# Editing an antibody Fv against a DUF1653 domain-containing protein

The binder covers a stretch of strands and adjoining loops on a DUF1653 domain-containing protein from Robinsoniella, a surface that mixes acidic side chains with aromatic and aliphatic ones. All structures and effects on binding here are computed, and none has been tested experimentally.

Target: MRGLLSREIEQYGFICHCTEKDEMYYLTTGKTTTLYIIGSAEPHDEYEDEEEFYYTFFKEKRWQENAEIETYADHLDLLQMAERVHKYMANRARYVTTLKNMELRKQQKERMRYDK

Starting Fv: VH: DVQLQESGPSLVKPSQTLSLTCSVTGDSSTRSYRSWIRKFPGNRLEYMGYVLNKENTYYNPSLKSRISITRDTSKNQYYLDLNSVTTEDTATYYCANRDLEYWGQGTLVTVSA VL: DIVLTQSPATLSVTPGNSVSLSCRASQSVRPFFHWYQQKSHESPRLLIKYIMVLMSGIPSRFRGRGRGTRFRLSINSVETEDFGMYFCQQSEQLPYTFGGGTKLEIK

The two are predicted to dock like this:
């Protein structure tokens, strides 16, 4: 089931485990790293006016059996969370591109050394 | 495949020291925290503390100077010592990883005269 | 210490029906809030971490929700294997603390 945030972030490959009332998204970005976005309301005995729905965005990085958590954003509405995720992914894309360029240059130098 | 198992005496007399061992198999990581938790009669759970190494330990203030949690890296074992016990220390004692995702089977320790 | 208050203490349910368990924290713990199941003669089992993230192998009939200080665990269409104790736990600050538990028993 798609959640309210799905349309904004599905391009990045997030998997949605979402229901009518609650949204959870995750993306594994490496062998040890998972990004989580959770959207849930504070439970209340009476519905409607006191139920507020907000998102939290954080990273879990696992080393063996230990988990380290880094929270990127909390208490954001739909539009704020979409923008925060876009910003995160844009910064990540620049970093990944930099590493790829460094590796390509290394491979190119190695090839020229052997192609004499 | 990490497995944790608690061992030690099942009966301890008041005023003595309760000493338990947590044996770890399936992982020999030196960056592994180990926690101790106990469950009292009546289903109350209490986090007791953790150890990573001599400089990185935590003890629940409720246990103050009665508790010591240590490790022996060469044996991949972790130890709980609780001094000056009373009958109120009767509980099932568990070891677990830091984030309490993997628990041992538990060992019941009864403190009785 | 952060106090977690679970309610009700006991839930009696006929298999096939749905239940909801409550846990309230004395201060905000989001997202460092987790649910455990403990069956007779077993160790606690982590069911849900970070409010709503199901652990591997946990059936989708289990569902966590909540924010800040108020949390719920729902079990849709309870099965006979679900009976036992359920504990909430916070890891926002040390010492980690647990709720008093809810016993889910057959009606």
């Amino acid at each position: 089931m798609r959640g309210l945030l799905s349309r904004e972030i599905e391009q990045y490959g997030f998997i949605c485990h979402c229901t009518e009332k609650d949204e959870m998204y995750y993306l594994t970005t490496g062998k040890t790293t998972t990004l989580y976005i959770i959207g849930s309301a504070e439970p209340h005995d009476e519905y409607e006016d006191e139920e507020e729905f907000y998102y939290t965005f954080f990273k879990e990085k696992r080393w063996q059996e230990n988990a380290e958590i880094e929270t990127y954003a909390d208490h954001l509405d739909l539009l704020q969370m979409a923008e925060r995720v876009h910003k995160y992914m844009a910064n990540r894309a620049r970093y990944v591109t930099t590493l790829k360029n460094m590796e390509l240059r290394k491979q190119q130098k190695e090839r020229m050394r052997y192609d004499k | 495949d990490v497995q944790l198992q608690e061992s030690g005496p099942s009966l301890v007399k008041p005023s003595q020291t309760l000493s338990l061992t947590c044996s770890v198999t399936g992982d020999s990581s030196t960056r592994s925290y180990r926690s101790w938790i106990r469950k009292f009669p009546g289903n109350r759970l209490e986090y007791m503390g953790y150890v990573l190494n001599k400089e990185n330990t935590y003890y629940n203030p409720s246990l103050k100077s009665r508790i010591s949690i240590t490790r022996d890296t060469s044996k991949n074992q972790y130890y709980l010592d609780l001094n000056s016990v009373t009958t109120e220390d009767t509980a099932t004692y568990y070891c677990a990883n830091r984030d309490l995702e993997y628990w041992g089977q538990g060992t019941l320790v009864t403190v009785s005269a | 210490d952060i106090v977690l208050t679970q309610s009700p203490a006991t839930l009696s349910v006929t298999p096939g029906n749905s239940v909801s368990l409550s846990c309230r924290a004395s201060q905000s713990v989001r997202p460092f809030f987790h649910w455990y199941q403990q069956k007779s003669h077993e160790s606690p089992r982590l069911l849900i971490k970070y409010i709503m993230v199901l652990m591997s192998g946990i059936p989708s009939r289990f569902r966590g929700r909540g924010r800040g200080t108020r949390f719920r665990l729902s079990i849709n269409s309870v099965e006979t294997e679900d009976f036992g104790m359920y504990f909430c736990q916070q890891s926002e600050q040390l010492p980690y603390t647990f709720g008093g538990g809810t016993k889910l028993e057959i009606k």

Numbering runs sequentially along each chain and follows no antibody scheme. Each step edits the parent, meaning the best design so far.

1. Is K to Y at light-chain position 49 predicted to make this binder stickier? No, much less sticky. In the parent, this framework lysine forms a salt bridge with target E60, despite lying near the positive target R62. Tyrosine cannot supply that charge, which probably helps explain why the variant has no reliably modeled pose.

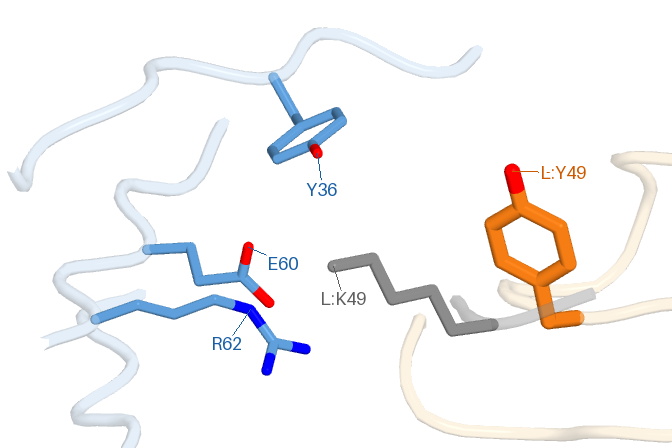
Light-chain K to Y at position 49 beside target Y36, E60 and R62, with the old side chain gray, the new one orange and target residues blue. In every panel, a dashed line is a polar contact in that particular model; the text goes by what most predictions agree on, which may be fewer bonds.

2. Are light-chain Y to R at position 50 and V to I at position 53 expected to improve complementarity? No, predicted binding worsens sharply. Both sit in CDR-L2, where Y50 lies against target F58, E60 and I69 and hydrogen-bonds to E60, while V53 rests on target Y36. The new complex is too uncertain to read. Losing the ring is a plausible cause, but the edits cannot be separated.

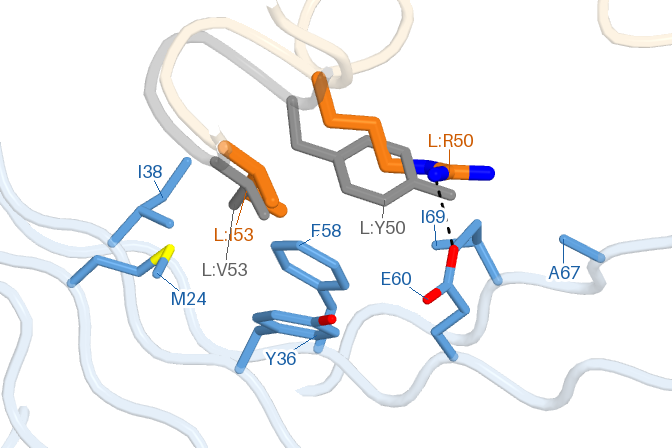
Light-chain Y to R at position 50 and V to I at position 53, with target M24, Y36, F58, E60 and I69.

3. Do light-chain Y to R at position 50 and I to T at position 51 bring a predicted gain of affinity? No, a large loss. The parent's neighboring CDR-L2 residue I51 contacts target I38, and the variant cannot be placed with confidence. Arginine at 50 is common to this step and the previous one, suggesting that it substitutes poorly for a ring on this partly hydrophobic patch.

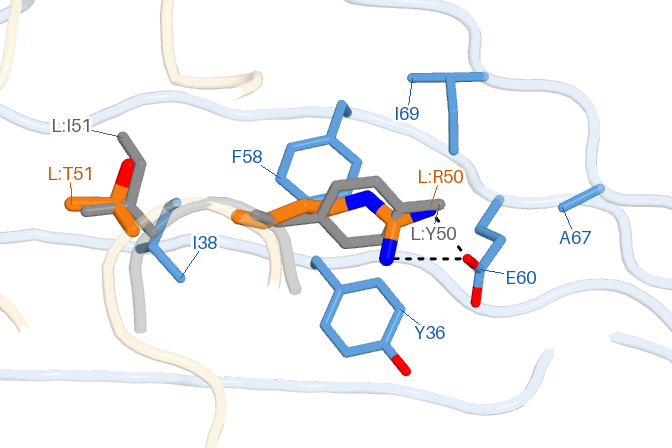
Light-chain Y to R at position 50 and I to T at position 51, with target I38, F58, E60 and I69.

4. Do heavy-chain E to V at position 101 and light-chain Y to G at position 50 improve modeled binding, or are they a liability? They are a severe liability. Valine cannot keep the CDR-H3 salt bridge to target R62, and glycine leaves no side chain to cover target F58 and I69. No dependable pose emerges, and either edit could contribute.

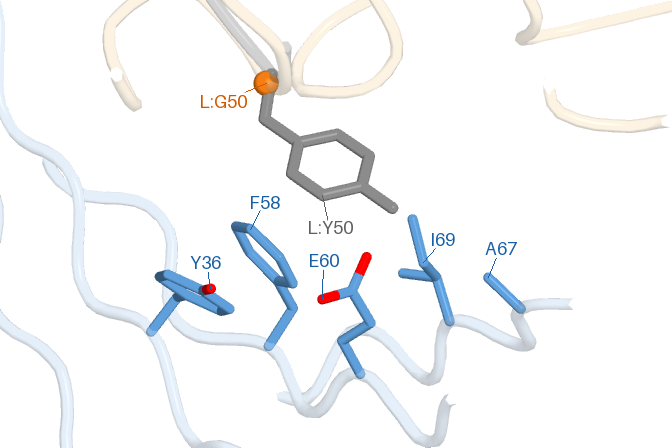
Light-chain Y to G at position 50, with target F58, E60 and I69.

5. With heavy-chain Y to N at position 33 and light-chain K to E at position 49, would you expect a stronger or weaker binder? Far weaker, in the prediction. Heavy-chain Y33, in CDR-H1, only grazes target N66 in the parent. The variant's placement is uncertain, but glutamate at 49 would presumably turn attraction to target E60 into repulsion.

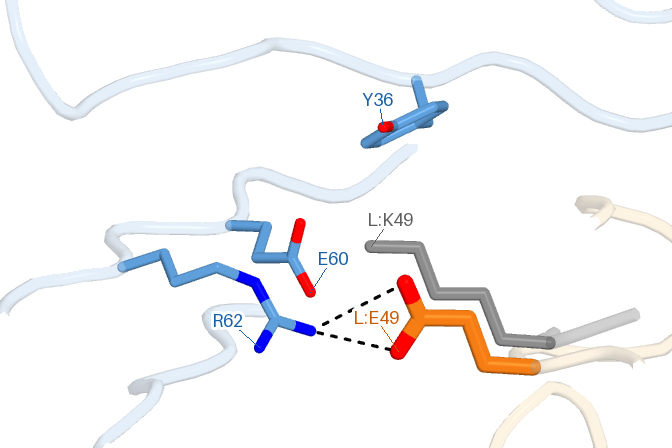
Light-chain K to E at position 49, with target Y36, E60 and R62.

6. Does N to H at heavy-chain position 97 make the modeled binder stickier? No, less sticky. This CDR-H3 asparagine only brushes target E65, and the histidine variant yields no trustworthy pose. So faint a contact does not explain the loss.

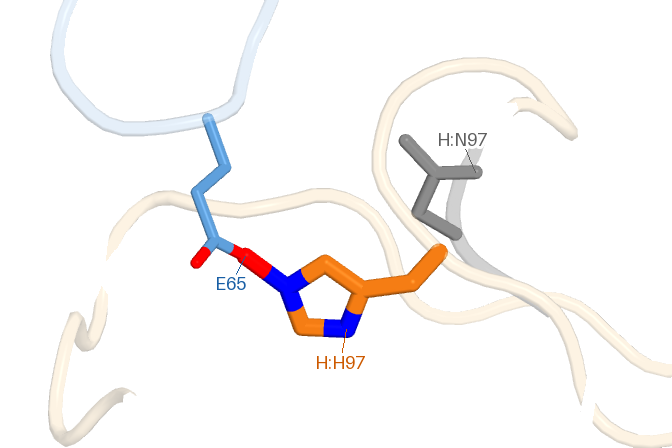
Heavy-chain N to H at position 97, with target E65.

7. Should heavy-chain R to H at position 34 and N to K at position 97 improve the fit to the target? No, predicted binding worsens. R34, in CDR-H1, forms a salt bridge with target E65, which a mostly neutral histidine would struggle to replace. The pose is unresolved, and the earlier result at 97 leaves both edits suspect.

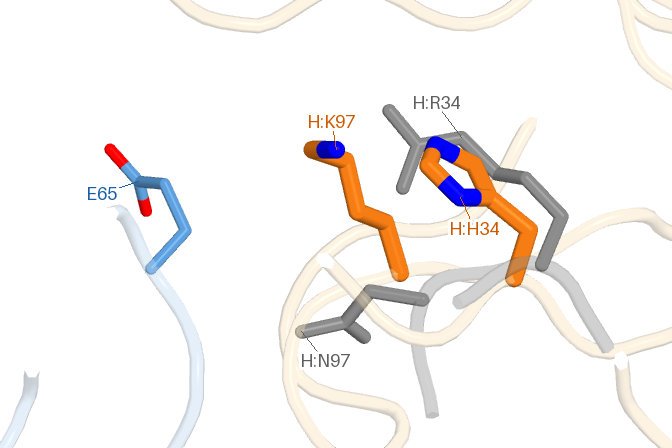
Heavy-chain R to H at position 34 and N to K at position 97, with target E65.

8. Are heavy-chain D to N at position 27 and D to E at position 99 gain-of-affinity substitutions? Together, yes: predicted affinity improves greatly, and this becomes the parent. In CDR-H1, D27 sits near the like charge of target E65, whereas neutral N27 just skims it. In CDR-H3, D99's hydrogen bond to the target A67 backbone gives way to a slight touch. Heavy-chain V2 and S29 gain contacts with target E65 and Q64 respectively, and heavy-chain Y33 gains a backbone hydrogen bond to target N66. Relieved repulsion may let the loop settle, though neither edit is tested alone.

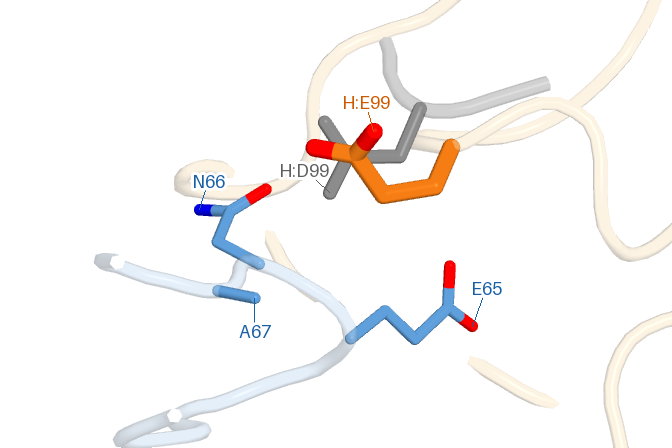
Heavy-chain D to E at position 99, with target E65, N66 and A67.

9. Is E to R at heavy-chain position 99 expected to help binding, or is it a liability? It is a major liability. Like glutamate, arginine only grazes target A67, and it also brushes target I69. Heavy-chain S28 gains a hydrogen bond to target E65, but heavy-chain Y33 loses its bond to target N66, and light-chain Y50 leaves target Y36. Reversing the charge may unsettle the surrounding loops.

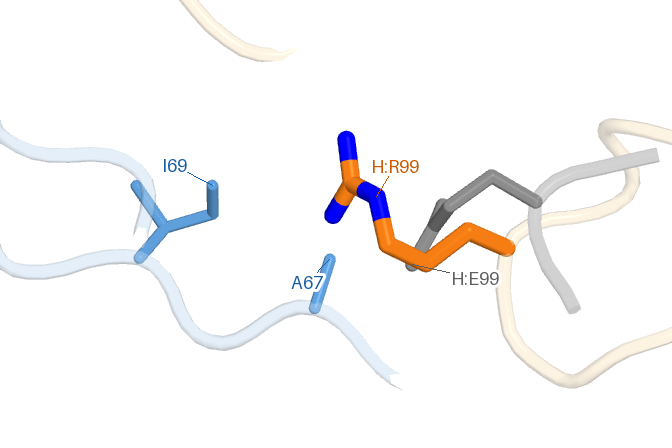
Heavy-chain E to R at position 99, with target A67 and I69.

10. With K to I at light-chain position 49, would you predict a stronger or weaker binder? Weaker. Isoleucine makes only faint contact with target E60 and R62, and light-chain Y50 loses touch with target Y36. The salt bridge to E60 apparently outweighs any repulsion between lysine and R62.

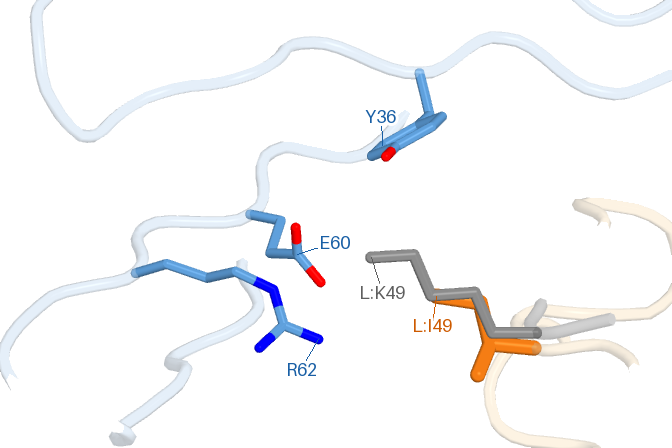
Light-chain K to I at position 49, with target Y36, E60 and R62.

11. Are heavy-chain S to A at position 32 and light-chain R to K at position 30 predicted to make the binder stickier? Yes, stickier, and both carry forward. In CDR-H1, the parent's S32 only skims target E65 and N66, whereas alanine nestles against E65, as heavy-chain S29 now does too. In CDR-L1, lysine gives up arginine's hydrogen bond to target T56 and lightly touches E42, T56 and D74. Light-chain R63 loses contact with target T19. A closer fit around E65 may outweigh these losses, but the credit belongs to the pair.

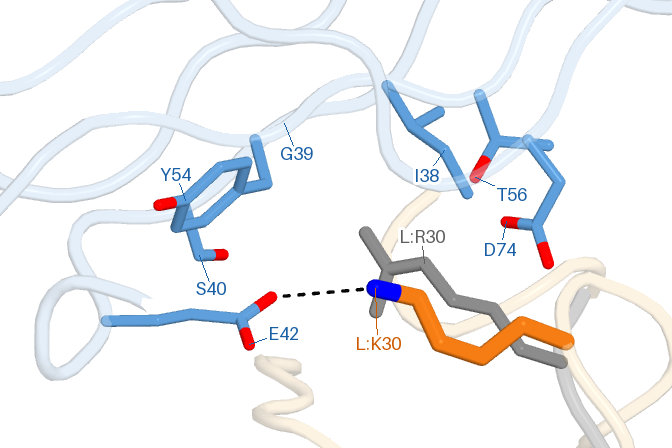
Light-chain R to K at position 30, with target E42, T56 and D74.

12. Do heavy-chain E to P at position 101 and Y to S at position 102 improve modeled complementarity? No, predicted binding is about unchanged, and the parent stays. Neither new CDR-H3 residue keeps a lasting contact. E101's salt bridge to target R62 and Y102's hydrogen bond to target E65 vanish, as do heavy-chain S29's packing against E65 and heavy-chain R98's bond to target A67. Removing E101's repulsion with target E60 may partly compensate.

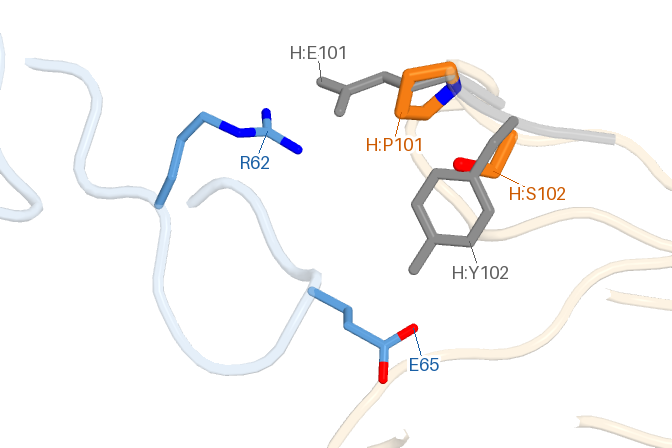
Heavy-chain E to P at position 101 and Y to S at position 102, with target R62 and E65.

13. Is R to W at heavy-chain position 98 a gain-of-affinity substitution? No, it reduces predicted affinity. This CDR-H3 arginine hydrogen-bonds to the target A67 backbone, while tryptophan merely brushes N66 and A67. Heavy-chain S29 also loses a hydrogen bond to target Q64. A flexible donor seems to suit this spot better than a rigid ring.

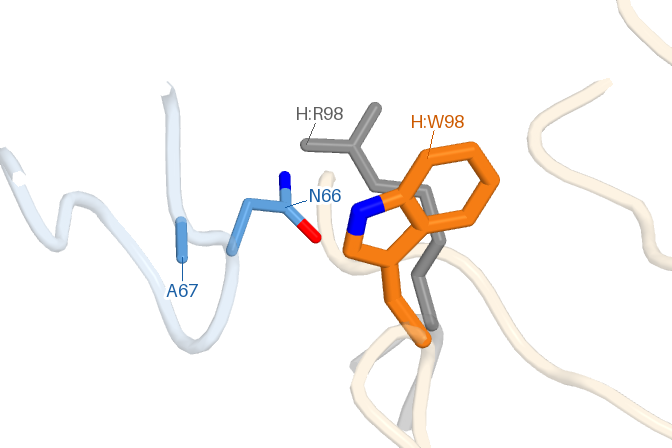
Heavy-chain R to W at position 98, with target N66 and A67.

14. Do heavy-chain S to K at position 29 and light-chain K to V at position 49 improve computed binding, or are they a liability? They are a serious liability. In CDR-H1, K29 still touches target Q64 and keeps the backbone bond to E65, but lacks serine's hydrogen bond to Q64 and its packing against E65. V49 loses the salt bridge to target E60. Light-chain Y50 also leaves target Y36, and light-chain R65 loses its salt bridge to target D22. Earlier steps implicate position 49, though both edits may contribute.

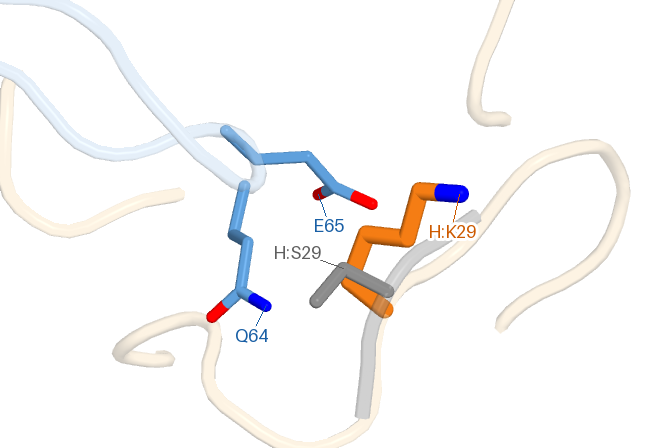
Heavy-chain S to K at position 29, with target Q64 and E65.

15. With I to T at light-chain position 51, would you expect a stronger or weaker binder? Stronger, in the prediction, and it becomes the parent. Threonine gives up isoleucine's contact with target I38 and makes no persistent one of its own. However, light-chain K30, P31 and F32 gain packing against target D74, I38 and F58 respectively. The smaller side chain may let CDR-L1 move closer, which also points to Y50's replacement as the trouble in step 3.

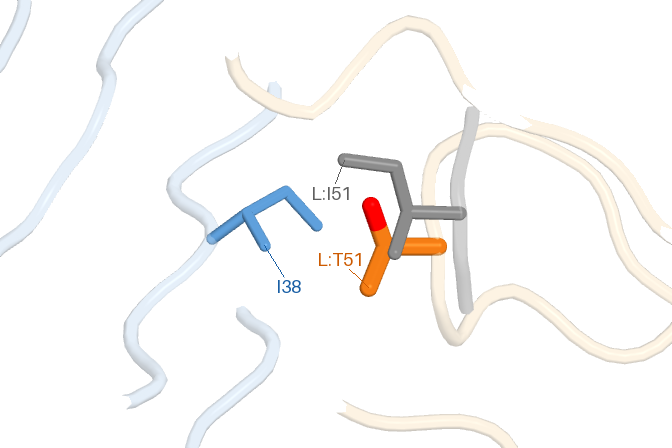
Light-chain I to T at position 51, with target I38.

16. Does Y to F at heavy-chain position 33 make the modeled binder stickier? No, about equally sticky, so tyrosine stays. Both residues lean on target N66 and hydrogen-bond to it through the backbone, suggesting that the hydroxyl adds little.

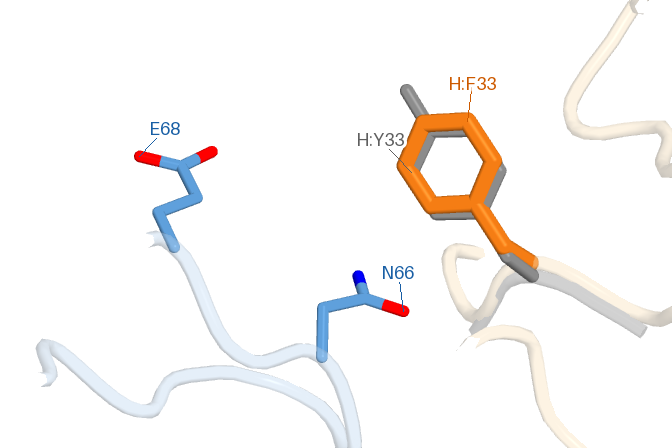
Heavy-chain Y to F at position 33, with target N66 and E68.

The best design comes from step 15 and is predicted to bind far better than the start, with a confidently modeled interface. It carries heavy-chain N27, A32 and E99 and light-chain K30 and T51.

Final Fv: VH: DVQLQESGPSLVKPSQTLSLTCSVTGNSSTRAYRSWIRKFPGNRLEYMGYVLNKENTYYNPSLKSRISITRDTSKNQYYLDLNSVTTEDTATYYCANRELEYWGQGTLVTVSA VL: DIVLTQSPATLSVTPGNSVSLSCRASQSVKPFFHWYQQKSHESPRLLIKYTMVLMSGIPSRFRGRGRGTRFRLSINSVETEDFGMYFCQQSEQLPYTFGGGTKLEIK

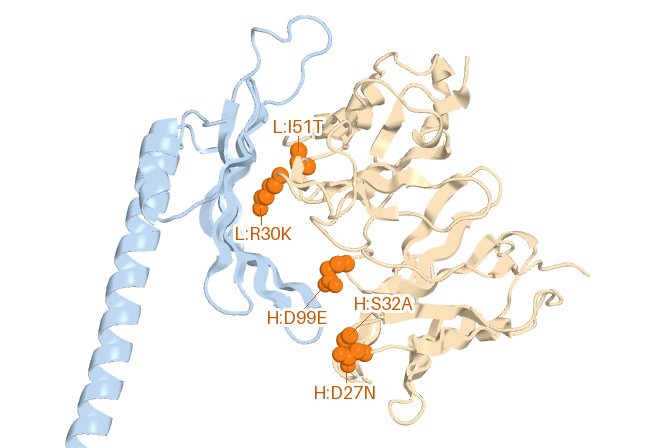
The final complex, with the target pale blue, the binder pale orange and side chains that differ from the start as orange spheres.

Against this target, the predictions favor a light chain with lysine at 49 to pair with target E60 and tyrosine at 50 to cover target Y36, F58 and I69. Threonine beats isoleucine at 51, apparently by helping light-chain P31 and F32 reach the hydrophobic patch. Light-chain framework arginines 63, 65, 67 and 72 meet target D22, D74, D45 and E48, although no step tests them.

On the heavy chain, the predictions favor a close fit along target Q64 to A67: small residues at 29 and 32, neutral asparagine at 27 and 97, either tyrosine or phenylalanine at 33, arginine at 34 and 98, and glutamate at 99. Several of these preferences rest on paired edits, and positions 101 and 102 appear tolerant. The predictions argue against replacing light-chain K49 or Y50, putting tryptophan at heavy-chain 98 or arginine at 99, and, more tentatively, keeping an acid at heavy-chain 27 beside target E65.